# Fitting a nanobody to a GNAT acetyltransferase domain

This site poses the problem of covering aromatic and aliphatic surface while accommodating the acidic side chains beside it. The target is an acetyltransferase (GNAT) domain-containing protein from Lachnospiraceae, and the binder is a nanobody (VHH). All structures and outcomes described here are computed, not measured.

Target sequence: MVIETDRLIIRDIELPDGEAFIHMALDGSLNDVGFGKDCSYWMDDWIIEAQNLAREDDPRKNYLAYVIEDKITGSPAGAVGCTFYEDLEKVGITYFIGADFRNNGYASEAIKLYRFYLAQRNQQF

Starting nanobody: QVQLVESGGGLAKPGGSLRLSCVATGTDDLIIFMGWYRQAPGKDRELVAEISNKGETKYADSVKGRFTISRDDAKNAVYLQMSDLKSEDTAVYYCNIKVPILRGVIPRTIDYWGQGTRVTVSS

In silico complex, binder last:
């Protein structure tokens, strides 16, 4: 999947993106969401799982996770996606943004784009 | 529910040996670190040894050359071979595992702890 704004690309996560996510975790800015510096020990496993789930592309099966890429730097700025809450029969949108990319409106821009993409798929969330 | 069952503690003489065991049940998830911490009376809990899912080990300086950590991933078990025991090794030893929760857009690492096994080294 590849969708974009003027400033952002939302796309499938690739193994090279893991270095950027590890860098974001190292400064502790993601501690509040539980994305800790030990992530280097599971990063590849997470990306591989995210790739497999993105290939199935079913928002109601487990979760979908995509990288938010900043077009200017070409670097990952964060991630966005959805989780299926089976007990509520609802899909929720979840995201994180690295500290170096905050206060640019990137979170709301990525969420708006991704929510529109989900709605266009004619999926009930 | 994740549970850690520790065994192998007890009383030892100086220069003696003990082998601690800990088995994790209730998870099929990747365990990225397994380890042992200890807490002596009136002191903070400290790392004794840990071993990663890649086989990398770390030891407290006070136990290097005397203690050996190992893990058996088929059993979800971690072991601490304690040799040349000293009175300062007297403590409650706690098993710890670190488990990533990878099911989501925001993955996390969770610590699980055992209830502790007492080691007493006295003449």
């Amino acid at each position: 999947m590849v969708i974009e704004t003027d400033r952002l690309i939302i796309r499938d996560i690739e193994l090279p993106d893991g270095e950027a996510f590890i860098h974001m975790a190292l400064d502790g800015s993601l501690n509040d969401v539980g994305f800790g510096k030990d992530c280097s020990y599971w990063m590849d496993d997470w990306i591989i799982e995210a790739q497999n789930l993105a290939r199935e592309d079913d928002p109601r099966k487990n979760y979908l996770a995509y990288v938010i890429e900043d077009k200017i730097t070409g670097s990952p700025a964060g991630a966005v996606g959805c989780t299926f809450y089976e007990d509520l029969e609802k899909v929720g949108i979840t995201y994180f943004i690295g500290a170096d990319f905050r206060n640019n409106g990137y979170a709301s821009e990525a969420i708006k784009l991704y929510r529109f993409y989900l709605a266009q798929r004619n999926q009930q969330f | 529910q994740v549970q850690l069952v520790e065994s192998g503690g007890g009383l030892a003489k100086p220069g003696g040996s003990l082998r601690l065991s800990c088995v994790a049940t209730g998870t099929d998830d990747l365990i990225i670190f397994m380890g042992w911490y200890r807490q002596a009376p009136g002191k903070d809990r400290e790392l004794v040894a840990e071993i990663s899912n890649k086989g990398e080990t770390k030891y407290a300086d006070s136990v290097k050359g005397r203690f050996t950590i190992s893990r058996d991933d088929a059993k979800n078990a971690v072991y601490l071979q304690m040799s040349d025991l000293k009175s300062e090794d007297t403590a409650v030893y706690y098993c710890n595992i670190k488990v990533p929760i990878l099911r989501g857009v925001i993955p996390r690492t969770i610590d699980y702890w055992g209830q502790g096994t007492r080691v007493t080294v006295s003449s």

Numbering is sequential along each chain and follows no antibody scheme.

The target presents a helix carrying Y41, W42, D45 and W46, alongside strands that include Y63, A65, V80 and T94. In the starting model, the nanobody's CDR1 and CDR2 loops meet the helix, while CDR3 reaches both helix and strands. This design is the first running best, and every substitution is made in the nanobody.

Trial 1. E56→D, in CDR2, is predicted to be neutral. Glutamate hydrogen-bonds to target Y41, and aspartate, one methylene shorter, does the same. Either length appears to put a carboxylate within reach of the tyrosine. The running best keeps E56.

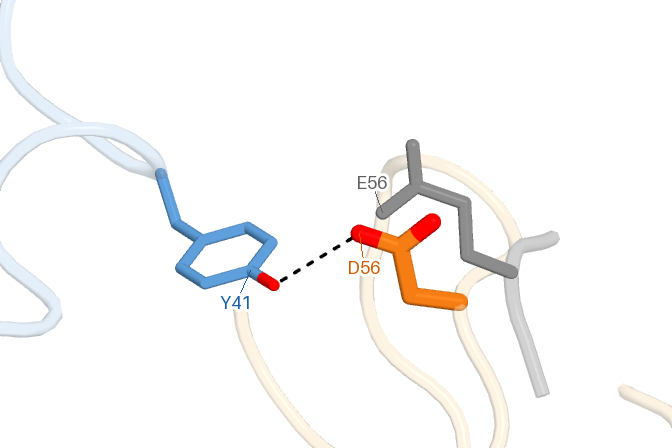
E56→D beside target Y41, with the old side chain in gray, the new one in orange and target residues in blue. Here and below, any dashes link polar atoms that lie close in one sampled model; a bond that most other predictions lack is treated as absent in the text.

Trial 2. L102→P, in CDR3, is predicted to be strongly deleterious. Leucine lies against target W42, D45 and W46, and its backbone hydrogen-bonds to target Y63. With proline, the calculation finds no reliable bound arrangement. Proline has less reach, lacks an amide hydrogen and restricts the backbone, any of which could disturb these contacts. Leucine stays.

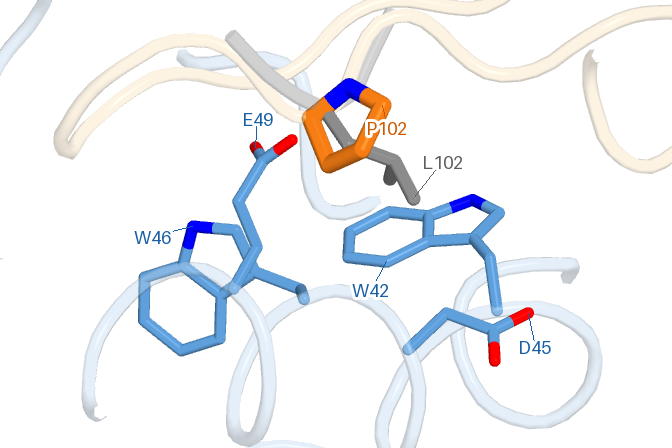
L102→P with target W42, D45, W46 and E49.

Trial 3. With F33→Y, in CDR1, predicted affinity falls. Phenylalanine rests against target D38 and Y41, whereas the tyrosine variant cannot be placed with confidence. The added hydroxyl may be crowded, or may lose water without finding a partner. The substitution is dropped.

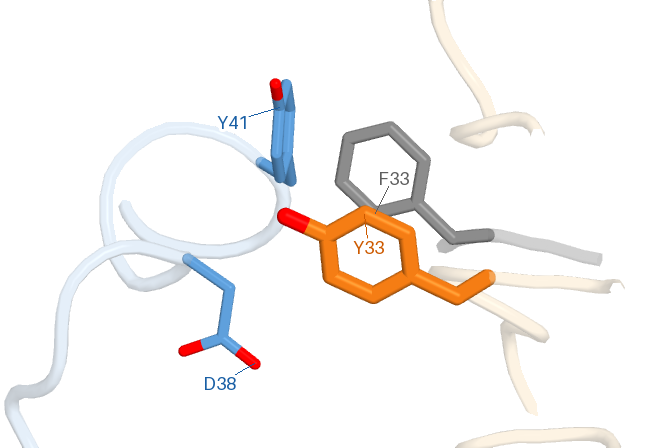
F33→Y near target D38 and Y41.

Trial 4. F33→V, at the same position, is predicted to be harmless. The smaller valine still touches target Y41 but no longer reaches D38, which now forms a salt bridge with nanobody K98. That pairing may offset the lost contact, so a ring seems dispensable here. With no clear gain, F33 remains.

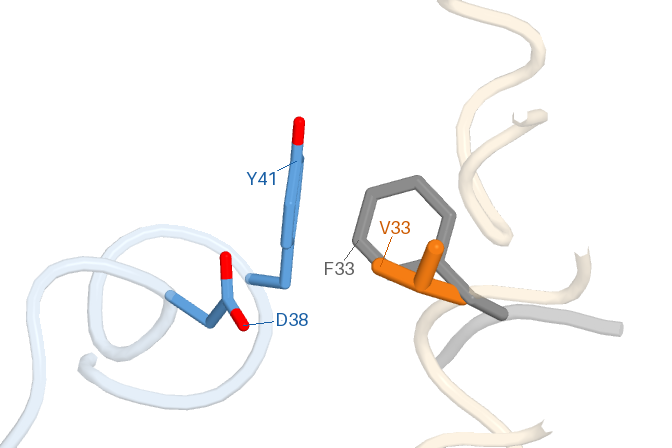
F33→V near target D38 and Y41.

Trial 5. I32→Y, in CDR1, is predicted to impair binding severely. Isoleucine nestles against target Y41 and W42, and tyrosine yields no trustworthy model of the complex. A plausible reading is that the space beside these rings suits a compact aliphatic group and cannot take a long phenol. I32 is kept.

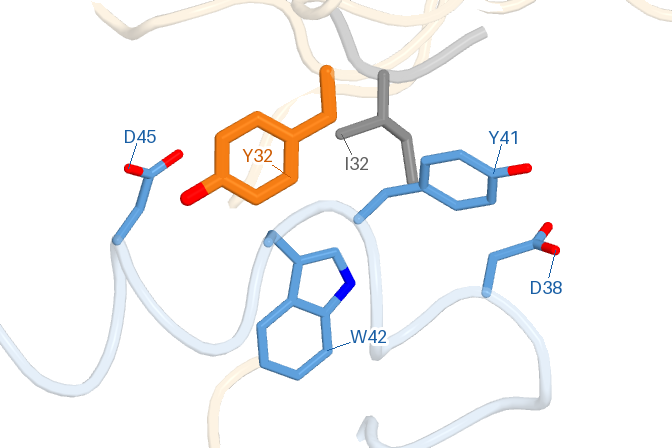
I32→Y with target D38, Y41, W42 and D45.

Trial 6. N53→M, in CDR2, is disfavored by the calculation. Asparagine only grazes target Y41, and the placement of the methionine variant is uncertain. So faint a contact does not explain the decline. The running best is unchanged.

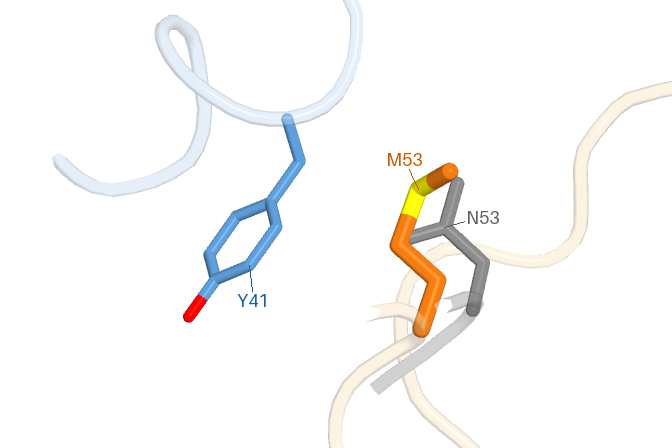
N53→M beside target Y41.

Trial 7. R103→N, in CDR3, leaves predicted affinity about level. Both residues merely brush target N62 and Y63, suggesting that arginine's charge and length contribute little here. R103 stays.

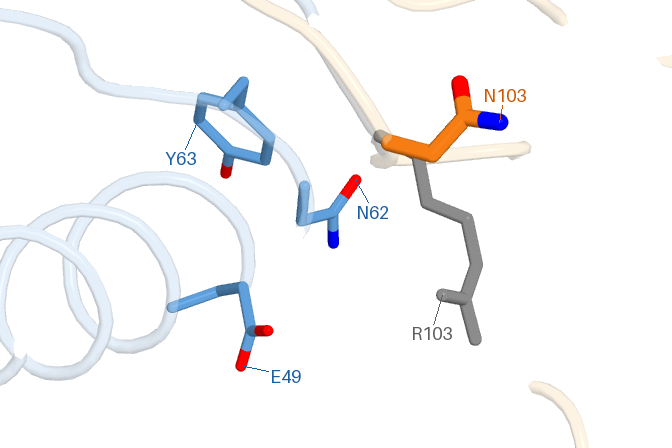
R103→N with target E49, N62 and Y63.

Trial 8. G104→W, in CDR3, is predicted to be harmful. The glycine backbone hydrogen-bonds to target W46, while tryptophan gives no dependable binding geometry. There may be no room for an indole, or the loop may need backbone angles that glycine adopts most easily. Glycine is retained.

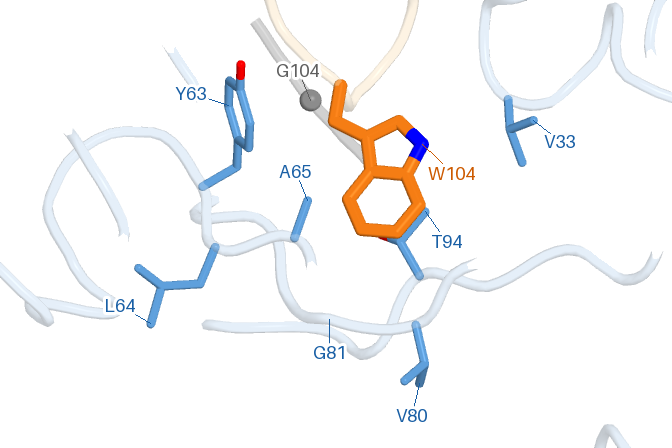
G104→W among target V33, Y63, L64, A65, V80, G81 and T94.

Trial 9. R108→K, in CDR3, is predicted to be beneficial. Neither residue makes a persistent contact with the target, and both are positively charged, so the contacts offer no explanation. The K108 design becomes the running best.

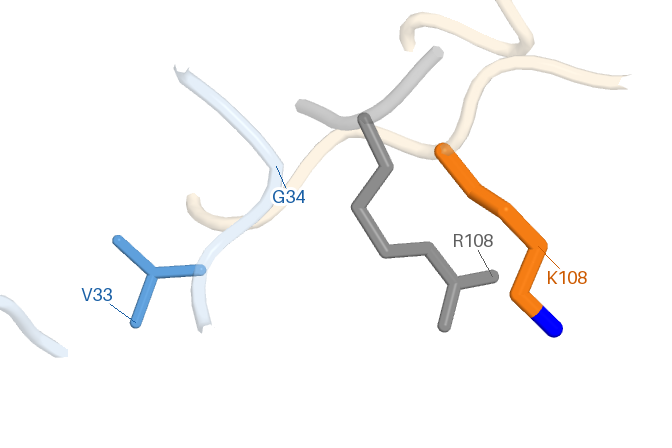
R108→K with target V33 and G34.

Trial 10. L102→F, in CDR3, is predicted to improve binding. Phenylalanine keeps leucine's contacts with target W42, D45 and W46, and it packs against Y63 in place of the earlier backbone hydrogen bond. A broad, flat ring plausibly fills this aromatic corner more fully. Elsewhere, the nanobody's R103 backbone gains a hydrogen bond to target T83, its E56 settles against target Y41 and its I106 meets target T94, while its V105 leaves target G81. F102 joins K108 in the running best.

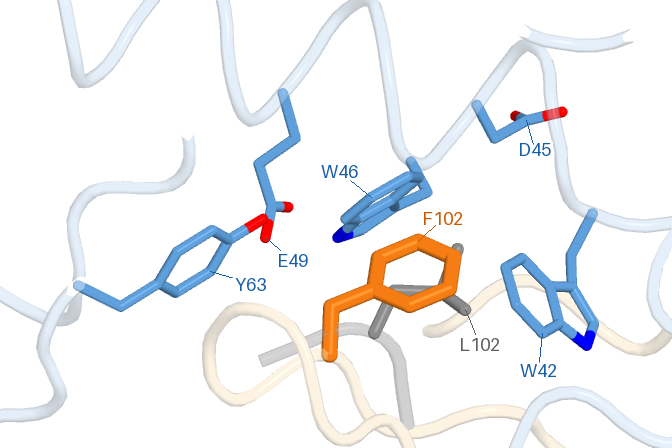
L102→F with target W42, D45, W46, E49 and Y63.

Trial 11. With V105→I, in CDR3, predicted affinity falls. Valine sits on the target's strands against A65, A79, V80, T94, Y95 and F96, and isoleucine loses A65 and Y95. Nanobody F102 gains contact with target E49, but the links from R103 to target T83 and from I106 to target T94 disappear. In this version of the loop, the extra carbon seems to shift its neighbors. Valine stays.

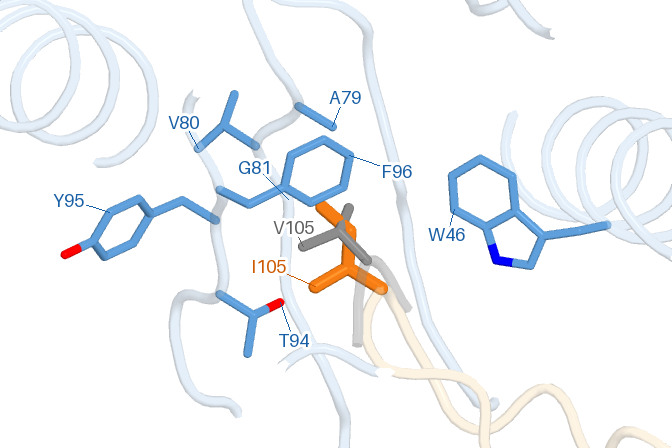
V105→I among target W46, A79, V80, G81, T94, Y95 and F96.

Trial 12. L30→Y, in CDR1, is strongly disfavored by the calculation. Leucine touches target W42 and D45. Tyrosine keeps D45 and hydrogen-bonds to it but gives up W42, while nanobody F102 picks up target E49. The new contacts apparently cannot repay the loss of nonpolar packing against the tryptophan. L30 is kept.

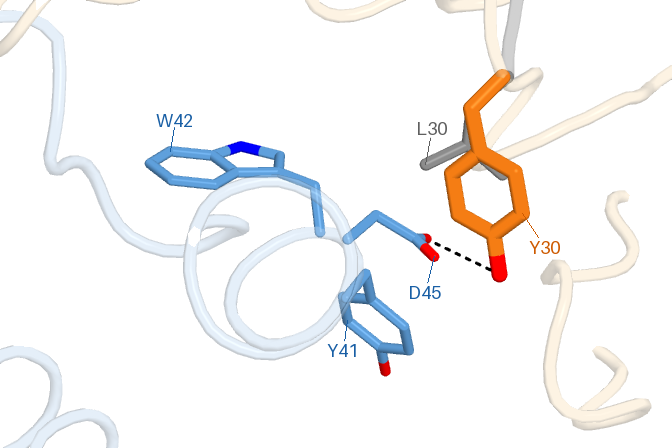
L30→Y beside target Y41, W42 and D45.

Trial 13. L30→S is predicted to be deleterious. Serine falls short of target W42 and scarcely reaches D45, both of which leucine contacts. A large and a small replacement each lose W42, which suggests that covering this ring is leucine's main contribution. Leucine again remains.

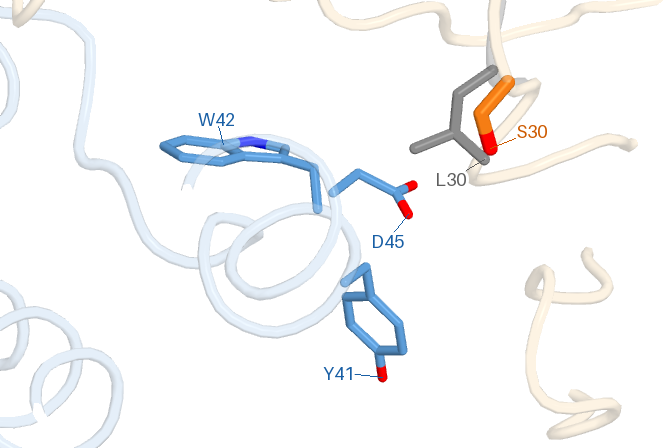
L30→S beside target Y41, W42 and D45.

Trial 14. With P107→V, in CDR3, predicted affinity rises sharply. Proline lies against target G34, F35 and W42. Valine keeps F35 and W42 and adds a main-chain hydrogen bond to the backbone of target V33, while nanobody V105 gains contact with target W46. Unlike proline, valine has an amide hydrogen to donate, so it probably supplies the new bond while preserving nonpolar packing. V107 is carried forward with F102 and K108.

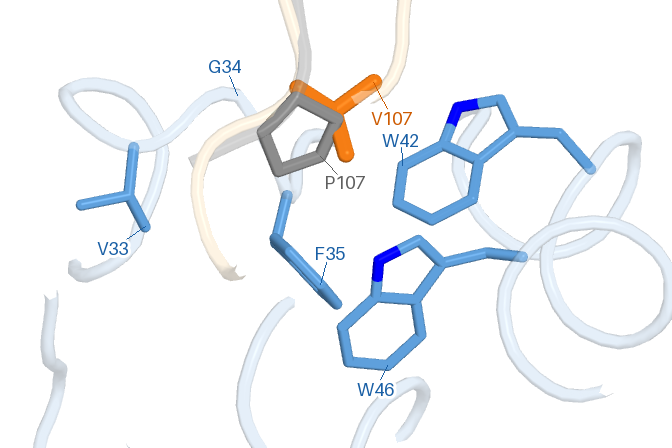
P107→V with target V33, G34, F35, W42 and W46.

Trial 15. I106→L, in CDR3, is predicted to be neutral. Both isomers touch target V33 and T94, so the location of the side-chain branch seems unimportant here. The running best keeps I106.

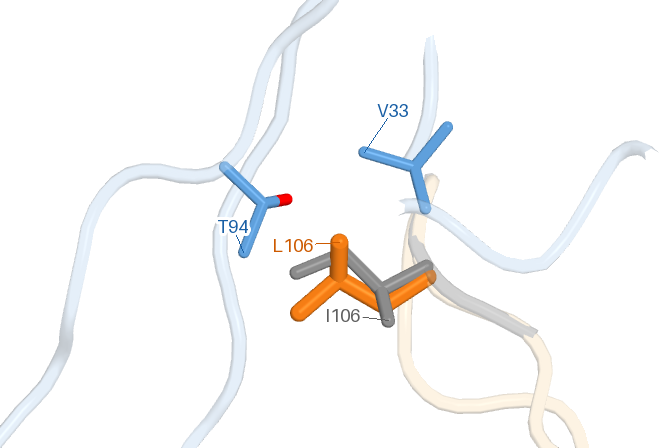
I106→L near target V33 and T94.

Trial 16. V105→I, now in the loop containing V107, is predicted to be harmless. Isoleucine loses target W46 but keeps all of valine's strand contacts. Nanobody F102 gains target E49, while I106 loses target V33 and T94 and V107 loses target F35. Only P107→V separates this background from that of trial 11, so the added backbone bond may help the loop tolerate a larger residue. With no clear gain, V105 stays.

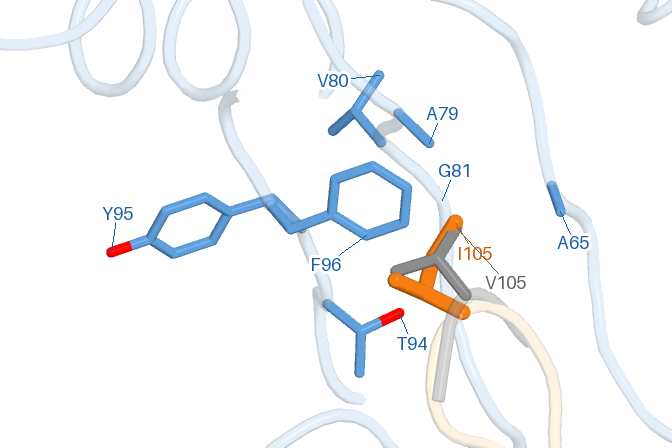
V105→I among target A65, A79, V80, G81, T94, Y95 and F96.

The best design overall carries L102→F/P107→V/R108→K. It is predicted to bind far better than the starting nanobody, and its interface is modelled with confidence.

Final nanobody: QVQLVESGGGLAKPGGSLRLSCVATGTDDLIIFMGWYRQAPGKDRELVAEISNKGETKYADSVKGRFTISRDDAKNAVYLQMSDLKSEDTAVYYCNIKVPIFRGVIVKTIDYWGQGTRVTVSS

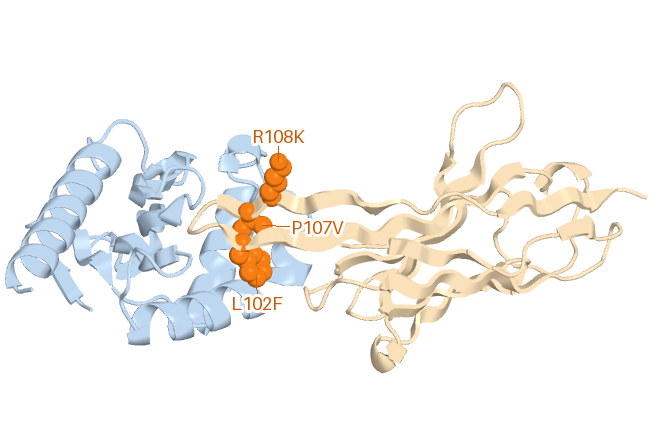
The final complex, with the target in pale blue, the nanobody in pale orange and the side chains of L102→F/P107→V/R108→K as orange spheres.

The predictions favor a binder that surrounds the target's aromatic helix with fitted nonpolar side chains and secures CDR3 through backbone hydrogen bonds. In CDR3, they favor phenylalanine at 102 against target W42, W46 and Y63, and glycine at 104 bonded to target W46. Valine at 105 suits the target's strands, with isoleucine tolerated only in the V107 background, and either isoleucine or leucine serves at 106. The largest predicted gain comes from valine at 107, which combines packing against target F35 and W42 with a backbone bond to target V33. Lysine is preferred to arginine at 108 for reasons the contacts do not reveal.

In CDR1, the calculations favor aliphatic L30 and I32 against target W42, and accept phenylalanine or valine at 33. CDR2 gathers around target Y41, where either acidic residue at 56 supplies a hydrogen bond. The substitutions to avoid, by these predictions, are tyrosine at nanobody positions 30, 32 or 33, serine at 30, methionine at 53 and tryptophan at 104, and proline is disfavored at both 102 and 107.